Designing a minibinder against a 2,4-dienoyl-CoA reductase

The site poses a mixed chemical problem. The target is 2,4-dienoyl-CoA reductase [(3E)-enoyl-CoA-producing] from commelinids, possibly one domain of it, and the surface in question combines nonpolar helix faces, a buried-looking strand and loops carrying both acidic and basic residues. A binder has to cover the greasy parts while giving the polar groups and backbone suitable partners. Everything described here is computed, not measured: complexes were modelled, and each change was judged by how favorable its predicted interface looked. Whether any of these proteins binds in reality is unknown.

Target sequence: MATESPFRADVLKGKAALVTGGGSGICFEIAAQLARHGAHVAIMGRRREVLDKAVAALRSEGLRAVGFQGDVRNQEDAARVLASTVEHFGKLDILVNGAAGNFLASPEDLTPKGFRTGA
Starting binder, 64 residues: NDYEYSSQFVKMVQEYLGDREDFFILTVPLDPTEEEEKKAFRKLYRYIKKVEEEEERKEKEESN

The two are predicted to dock like this:
Amino acid sequence: MATESPFRADVLKGKAALVTGGGSGICFEIAAQLARHGAHVAIMGRRREVLDKAVAALRSEGLRAVGFQGDVRNQEDAARVLASTVEHFGKLDILVNGAAGNFLASPEDLTPKGFRTGA
Amino acid sequence: NDYEYSSQFVKMVQEYLGDREDFFILTVPLDPTEEEEKKAFRKLYRYIKKVEEEEERKEKEESN
């Protein structure tokens, strides 16, 4: 598994990353890749139990990960998690923006404002 | 709406970081297709390659 990457395992040493939606799916896979290349990774997620499992999985591989609970769709949560991440790592270099709020999740959001339905 | 929240978060991060030019942002679509997943990893590996090249350049400068 480590031999499949074309890069050194420590190429991202000293980098700090925040991954929203990193508790599952492709964003978790991206978080794992960042950590396997030496980055410190903070994962943001709404549900504590999902977040804790994801962090534990990364740590079981010997990787450097922390979790910050929050809902990226809530501006106060987002600001708090961003600040906590920077405080914890002393910096931020990488943002992976992949939470459910990243996309138009409801037909109402797709239809009326700034988007014309074609005929 | 959910799209607006995602855009606002990216703006918040960019405002926090100010004039940094070495900051990397990767946005991943919800429920991505296989093609969208491949694009996301390609962008990630391109970023990693840039970092590797910068570290090699710094190492040469230090040895001069």

In the starting model, binder helix 1 lay against target Ala78, Ala79 and Leu82. Binder strand residues Phe24, Leu26 and Val28 paired through their backbones with the target strand around Leu95 and Asn97. Binder helix 2 covered target Phe7, Leu12, Ile26 and Ile30. Between helix 1 and the strand, binder Arg20 formed a salt bridge with target Asp93. All changes below are to the binder, and each round was compared with the template, meaning the best design so far.

Round 1 made two changes, Leu30→Met in the loop after the strand and Glu55→Thr in helix 2. Predicted binding was essentially unchanged, so the template stayed as it was. Leu30 had rested on target Phe103, whereas Met30 only grazed Gly101 and Asn102. Thr55 came near target Arg8, where Glu55 had touched nothing. One nonpolar side chain had replaced another at position 30, which may be why little was lost.

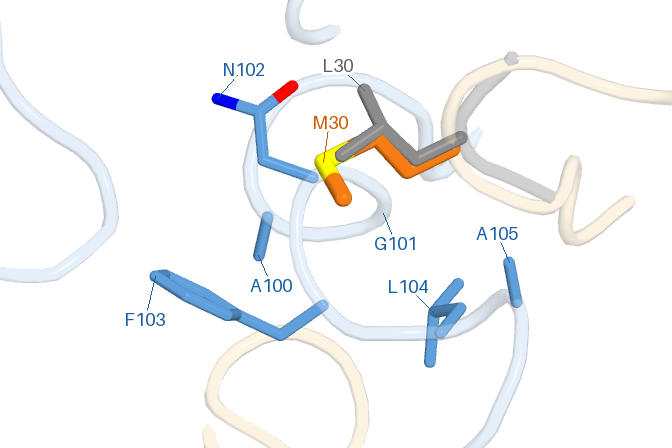
Close-up of Leu30→Met, with the old side chain in gray, the new one in orange and target residues including Gly101, Asn102 and Phe103 in blue. Only one of the repeated predictions is pictured each time, with dashes for its possible hydrogen bonds; only those that persist from model to model count as bonds in the text.

Round 2 combined Tyr16→Gln in helix 1, Asp31→Asn in the loop, and Glu37→Tyr and Ile48→Phe in helix 2. The result was a better predicted binder, and it became the new template. Gln16 kept contact with target Leu82 but not Val86, and Asn31 touched nothing, like Asp31 before it. Glu37 had sat against target Ile26; Tyr37 covered Ile26 and Met1 and hydrogen-bonded to Glu29. Phe48 still filled the pocket of Phe7, Leu12 and His37, adding Leu34 and losing Val11. An acid is a poor partner for Ile26, so replacing it probably helped, but the whole pose also shifted and the four changes cannot be separated.

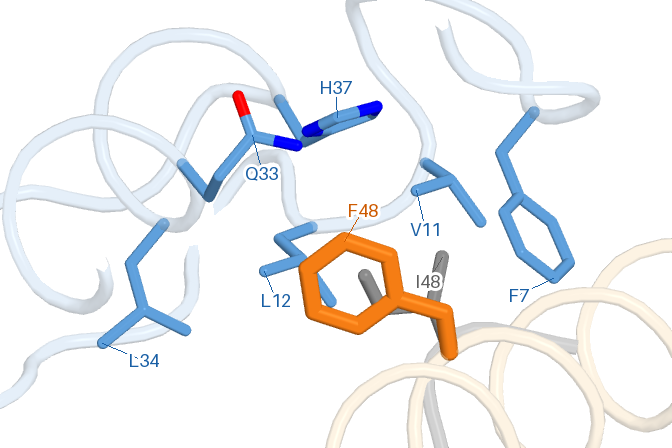
Close-up of Ile48→Phe beside target Phe7, Val11, Leu12, Leu34 and His37.

Round 3 tried Lys43→Gln, Tyr45→Arg and Phe48→Met, all in helix 2. Predicted binding came out about level, and the template was kept. Gln43 gave up Lys43's contact with target Glu108, and Arg45 stayed on Phe7 without Tyr45's hydrogen bond to Gln33. Met48 held Phe7, Leu12 and His37 but let go of Leu34. Met is also nonpolar, which likely suited this greasy pocket well enough.

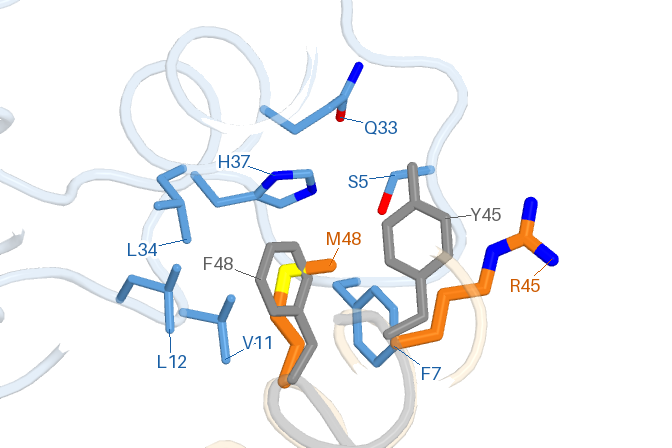
Close-up of Phe48→Met and Tyr45→Arg, with target Phe7, Leu12, Gln33, Leu34 and His37.

Round 4 paired Phe24→Tyr in the strand with Glu59→Asp near the end of helix 2. This was a poorer predicted binder, and the template stood. Residue 24 kept its backbone pairing with target Asp93 and Leu95, but Tyr24 lost Phe24's side-chain contact with Ile94. Position 59 touched the target in neither form. The likeliest reason is that tyrosine's added hydroxyl is less at home beside nonpolar Ile94.

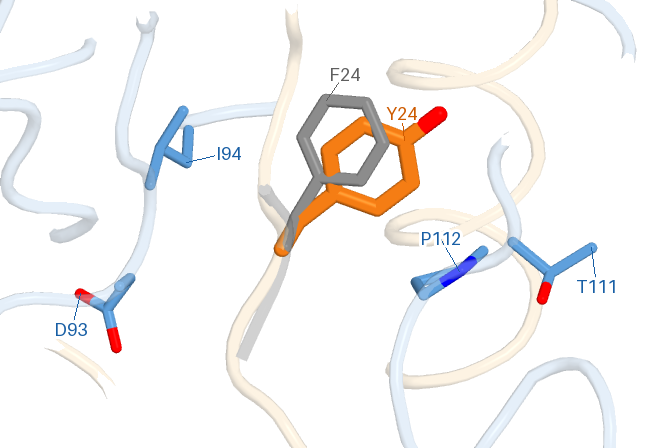
Close-up of Phe24→Tyr near target Asp93 and Ile94.

Round 5 introduced Leu17→Val in helix 1, Ile25→Leu in the strand and Lys38→Glu in helix 2. Predicted binding improved, and all three changes were carried forward. Val17 still met target Leu92, Leu25 still met Leu95 and Leu110, and residue 38 remained clear of the target. Binder Phe9 gained contact with Leu18. The contacts hardly changed otherwise and do not really explain the gain.

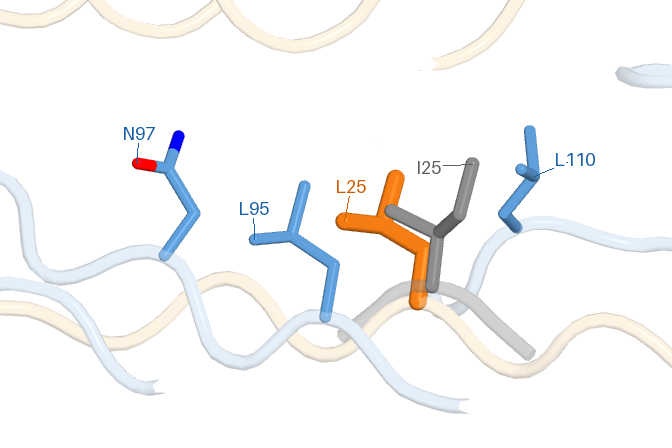
Close-up of Ile25→Leu with target Leu95, Asn97 and Leu110.

Round 6 brought in Asp2→Pro at the start of helix 1 and Phe48→Ile in helix 2. The prediction did not move appreciably, so the template remained. Asp2 had formed a salt bridge with target Arg73 and touched Ala100; Pro2 did neither. Ile48 regained Val11 and kept Phe7, Leu12 and His37, though it missed Leu34. The salt bridge therefore seems to have contributed little, unless the change at 48 made up for its loss.

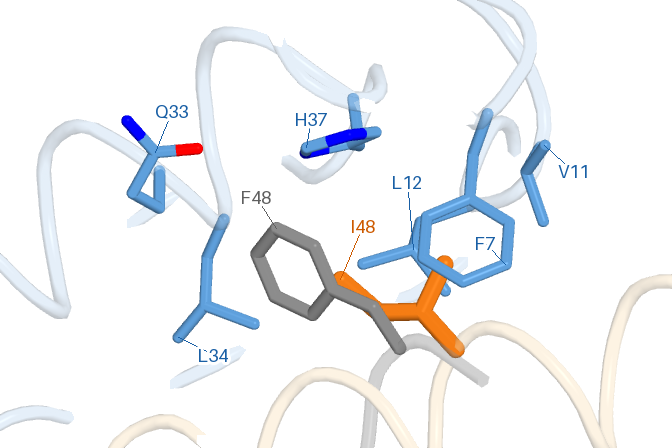
Close-up of Phe48→Ile among target Phe7, Val11, Leu12, Leu34 and His37.

Round 7 tested Val13→Ser in helix 1 together with Tyr45→Phe in helix 2. Predicted binding was reduced, and neither change was kept. Val13 had touched target Leu82 and Leu95, but Ser13 reached only Leu82. Phe45 stayed on Phe7 and lost the hydrogen bond to Gln33. Since Arg45 had lost that same bond at no apparent cost, the small, polar serine facing leucines is the more likely culprit, though the pair was never split.

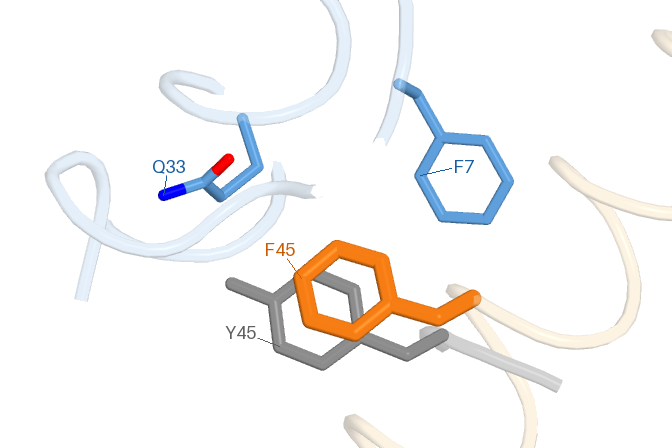
Close-up of Tyr45→Phe with target Phe7 and Gln33.

Round 8 joined Met12→Trp in helix 1, Gly18→Phe in the following loop and Lys43→Tyr in helix 2. It gave a poorer predicted binder, leaving the template in place. Trp12 kept target Ala79 and Leu82 but lost Ala78, Phe18 found no partner, and Tyr43 exchanged a salt bridge with Glu108 for contact with Pro107. Tryptophan may simply be too bulky for this spot, but the other two changes could share the blame.

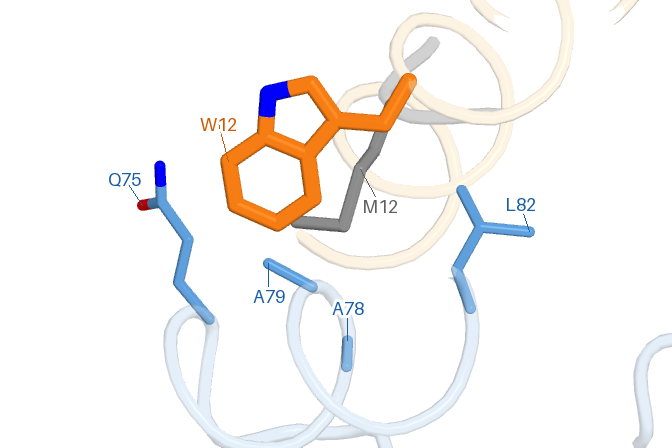
Close-up of Met12→Trp against target Ala78, Ala79 and Leu82.

Round 9 made Asp19→Asn and Leu30→Ala in the loops and Lys43→Gln in helix 2. Predicted binding was much the same, and the template did not change. Asn19 lost contact with target Phe115, and Gln43 lost the salt bridge with Glu108. Leu30 had lain on Gly98, Ala99 and Ala100 and paired with Ala99 through its backbone; Ala30 made only glancing contacts there. None of these losses seemed to matter much to the prediction.

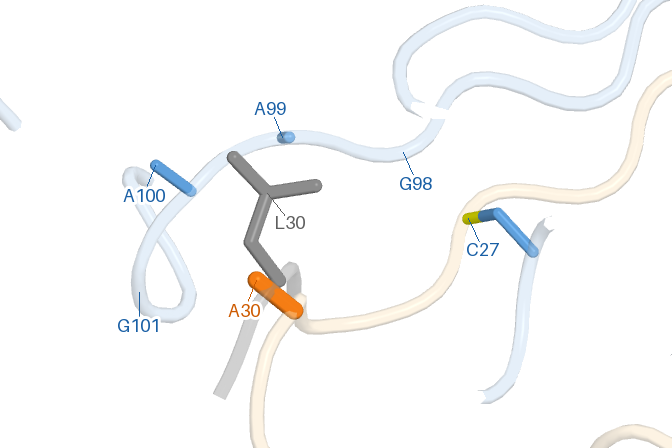
Close-up of Leu30→Ala near target Gly98, Ala99, Ala100 and Gly101.

Round 10 placed Gln8→Arg in helix 1 and Glu55→Asn in helix 2. The pair made a better predicted binder and became the new template. Arg8 merely brushed target Gln75, and Asp2 lost its salt bridge with Arg73. Glu55 had touched nothing, while the side chain of Asn55 hydrogen-bonded to the backbone of Val11. That new bond is the plainest candidate for the gain, although Arg8 came along with it.

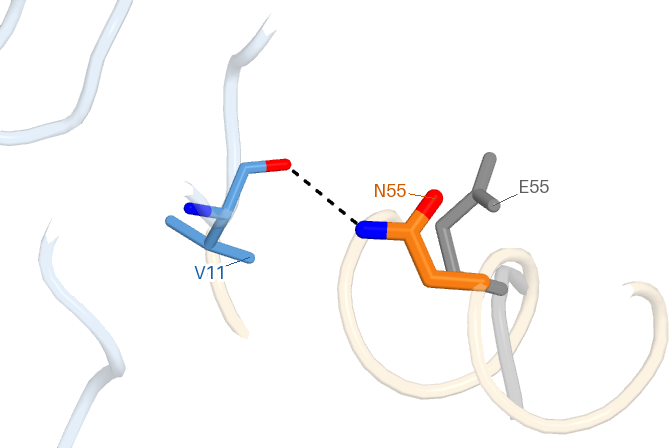
Close-up of Glu55→Asn beside target Val11.

Round 11 altered two neighboring sites in helix 2, Tyr37→Phe and Phe41→Leu. Predicted binding was reduced, and the template held. Phe37 kept target Ile26 but lost Glu29 and its hydrogen bond. Phe41 had covered Ile26, Glu29 and Ile30, whereas Leu41 only skimmed Asp109 and Leu110. The smaller leucine probably covers this nonpolar patch less well, but the pose shifted too, so the effects are entangled.

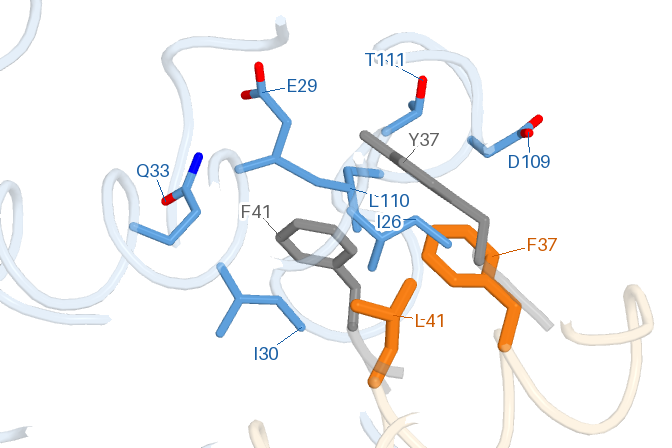
Close-up of Phe41→Leu and Tyr37→Phe, with target Ile26, Glu29, Ile30 and Leu110.

Round 12 united Met12→Leu and Gln16→Tyr in helix 1 with Arg20→Val and Leu30→Met in the loops. This was a poorer predicted binder, so the template carried on. Leu12 and Met30 kept their predecessors' contacts, and Tyr16 added target Ala83 to Leu82 and Val86. Arg20, however, had bridged to Asp93 and hydrogen-bonded to the backbone of Leu92, and Val20 did neither. An uncharged side chain cannot answer Asp93, which is a reasonable but unisolated explanation.

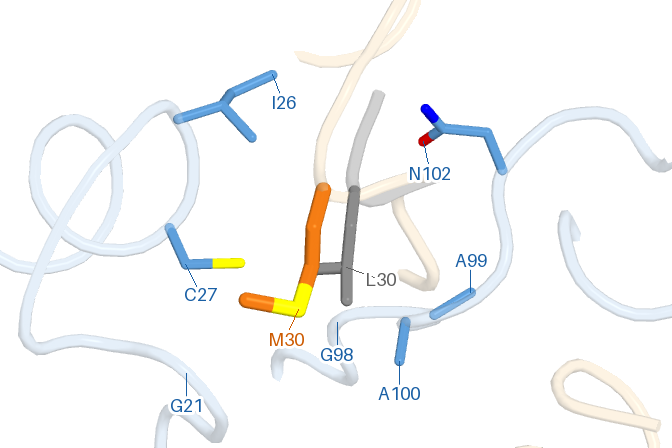
Close-up of Leu30→Met with target Gly98, Ala99 and Ala100.

Round 13 comprised Ser6→Gly in helix 1, Leu25→Tyr in the strand and Phe48→Arg in helix 2. Predicted binding fell, and the template was retained. Gly6 kept only a light touch on target Asn97, and Tyr25 added Phe115 to Leu95. Arg48 gained hydrogen bonds to Gln33 and His37 but lost Leu34. Putting a charge among Phe7 and Leu12 may have cost more than those bonds returned, though the other changes may have played a part.

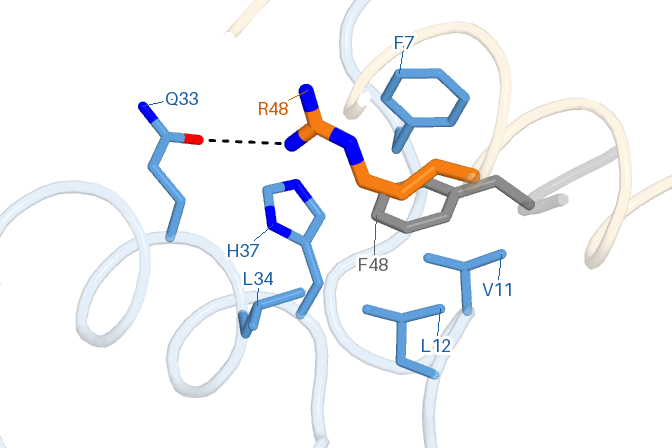
Close-up of Phe48→Arg with target Phe7, Leu12, Gln33, Leu34 and His37.

Round 14 assembled Asp2→Lys, Arg20→Phe, Val51→Ile and Glu59→Tyr. The outcome was a poorer predicted binder, and the template stayed put. Lys2 made only faint contact with target Ala100 and Gly101, Ile51 matched Val51 on Val11, Leu12 and Lys15, and Tyr59 touched nothing. Phe20 lost both the salt bridge with Asp93 and the hydrogen bond to Leu92's backbone. As with valine, the missing positive charge is the likeliest reason.

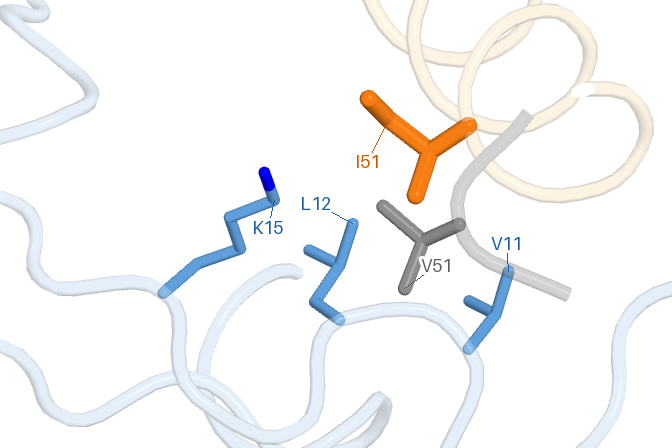
Close-up of Val51→Ile against target Val11, Leu12 and Lys15.

Round 15 included Asp2→Met, Thr27→Asp in the strand and Leu30→Ala. Predicted binding was roughly equal, and the template was not replaced. Met2 moved from target Ala100 to Arg73, Asp27 gained a hydrogen bond to Asn97, and Ala30 again gave up most of Leu30's contacts. Binder Leu26 and Val28 picked up nonpolar contacts with Ile30, Ile26 and Cys27, which may have offset that loss.

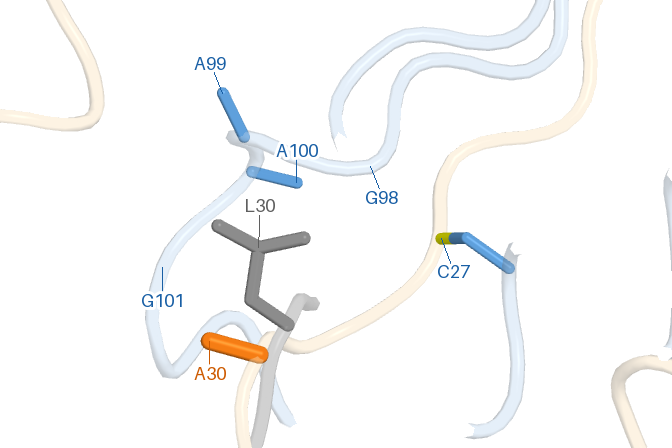
Close-up of Leu30→Ala with target Gly98, Ala99, Ala100 and Gly101.

Round 16 consisted of Asp2→Trp, Asn31→Ser and Tyr37→Thr. The prediction was again nearly flat, and the template was left alone. Trp2 lay on target Arg73 and Ala99, and Ser31 touched nothing. Thr37 kept Ile26 but lost Glu29 and the hydrogen bond to it. That bond may therefore be dispensable, unless Trp2's added contacts compensated.

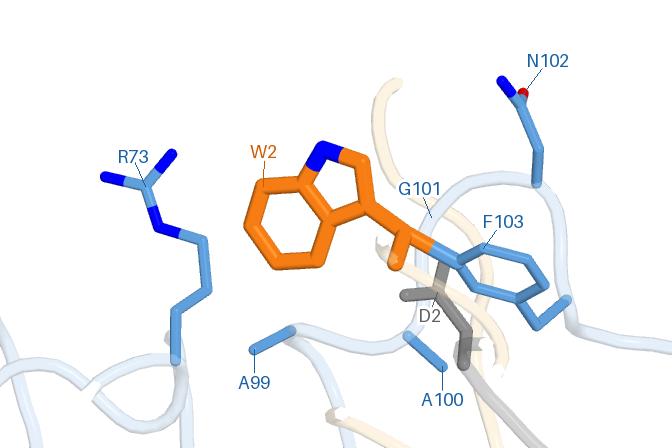
Close-up of Asp2→Trp near target Arg73, Ala99 and Ala100.

The best design overall was the template set in round 10, which combines the changes of rounds 2, 5 and 10. Its predicted binding is far better than that of the starting design.

Final binder: NDYEYSSRFVKMVQEQVGDREDFFLLTVPLNPTEEEYEKAFRKLYRYFKKVEEENERKEKEESN

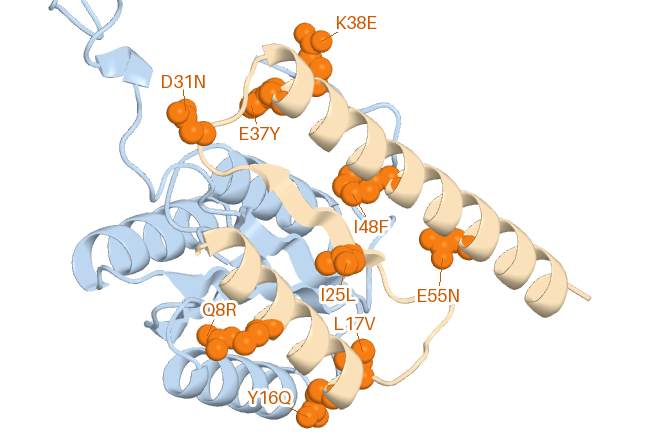
The whole final complex, with the target in pale blue, the binder in pale orange and the side chains that differ from the start as orange spheres.

For this target, the predictions favor a binder with a nonpolar core and a few well-placed polar groups. In helix 1, position 13 should be nonpolar to meet Leu82 and Leu95, and Met suits position 12, where both Trp and Leu appeared only in weaker combinations. In the strand, Phe24 belongs against Ile94 while the backbone pairs with Asp93 and Leu95. In helix 2, an aromatic at 41 covers Ile26 and Ile30, and position 48 accepts Phe, Met or Ile, but probably not a charge.

Among the polar positions, Arg20 looks worth keeping opposite Asp93, since both uncharged replacements came with losses, and Asn55 is favored for reaching the backbone of Val11. Positions 2 and 30 tolerated several side chains, so they are poor places to look for large gains. The main things to avoid are polar or charged groups facing the leucines, isoleucines and Phe7, and giving up Arg20's charge. Most of these lessons come from changes made together, so they remain expectations to test one at a time.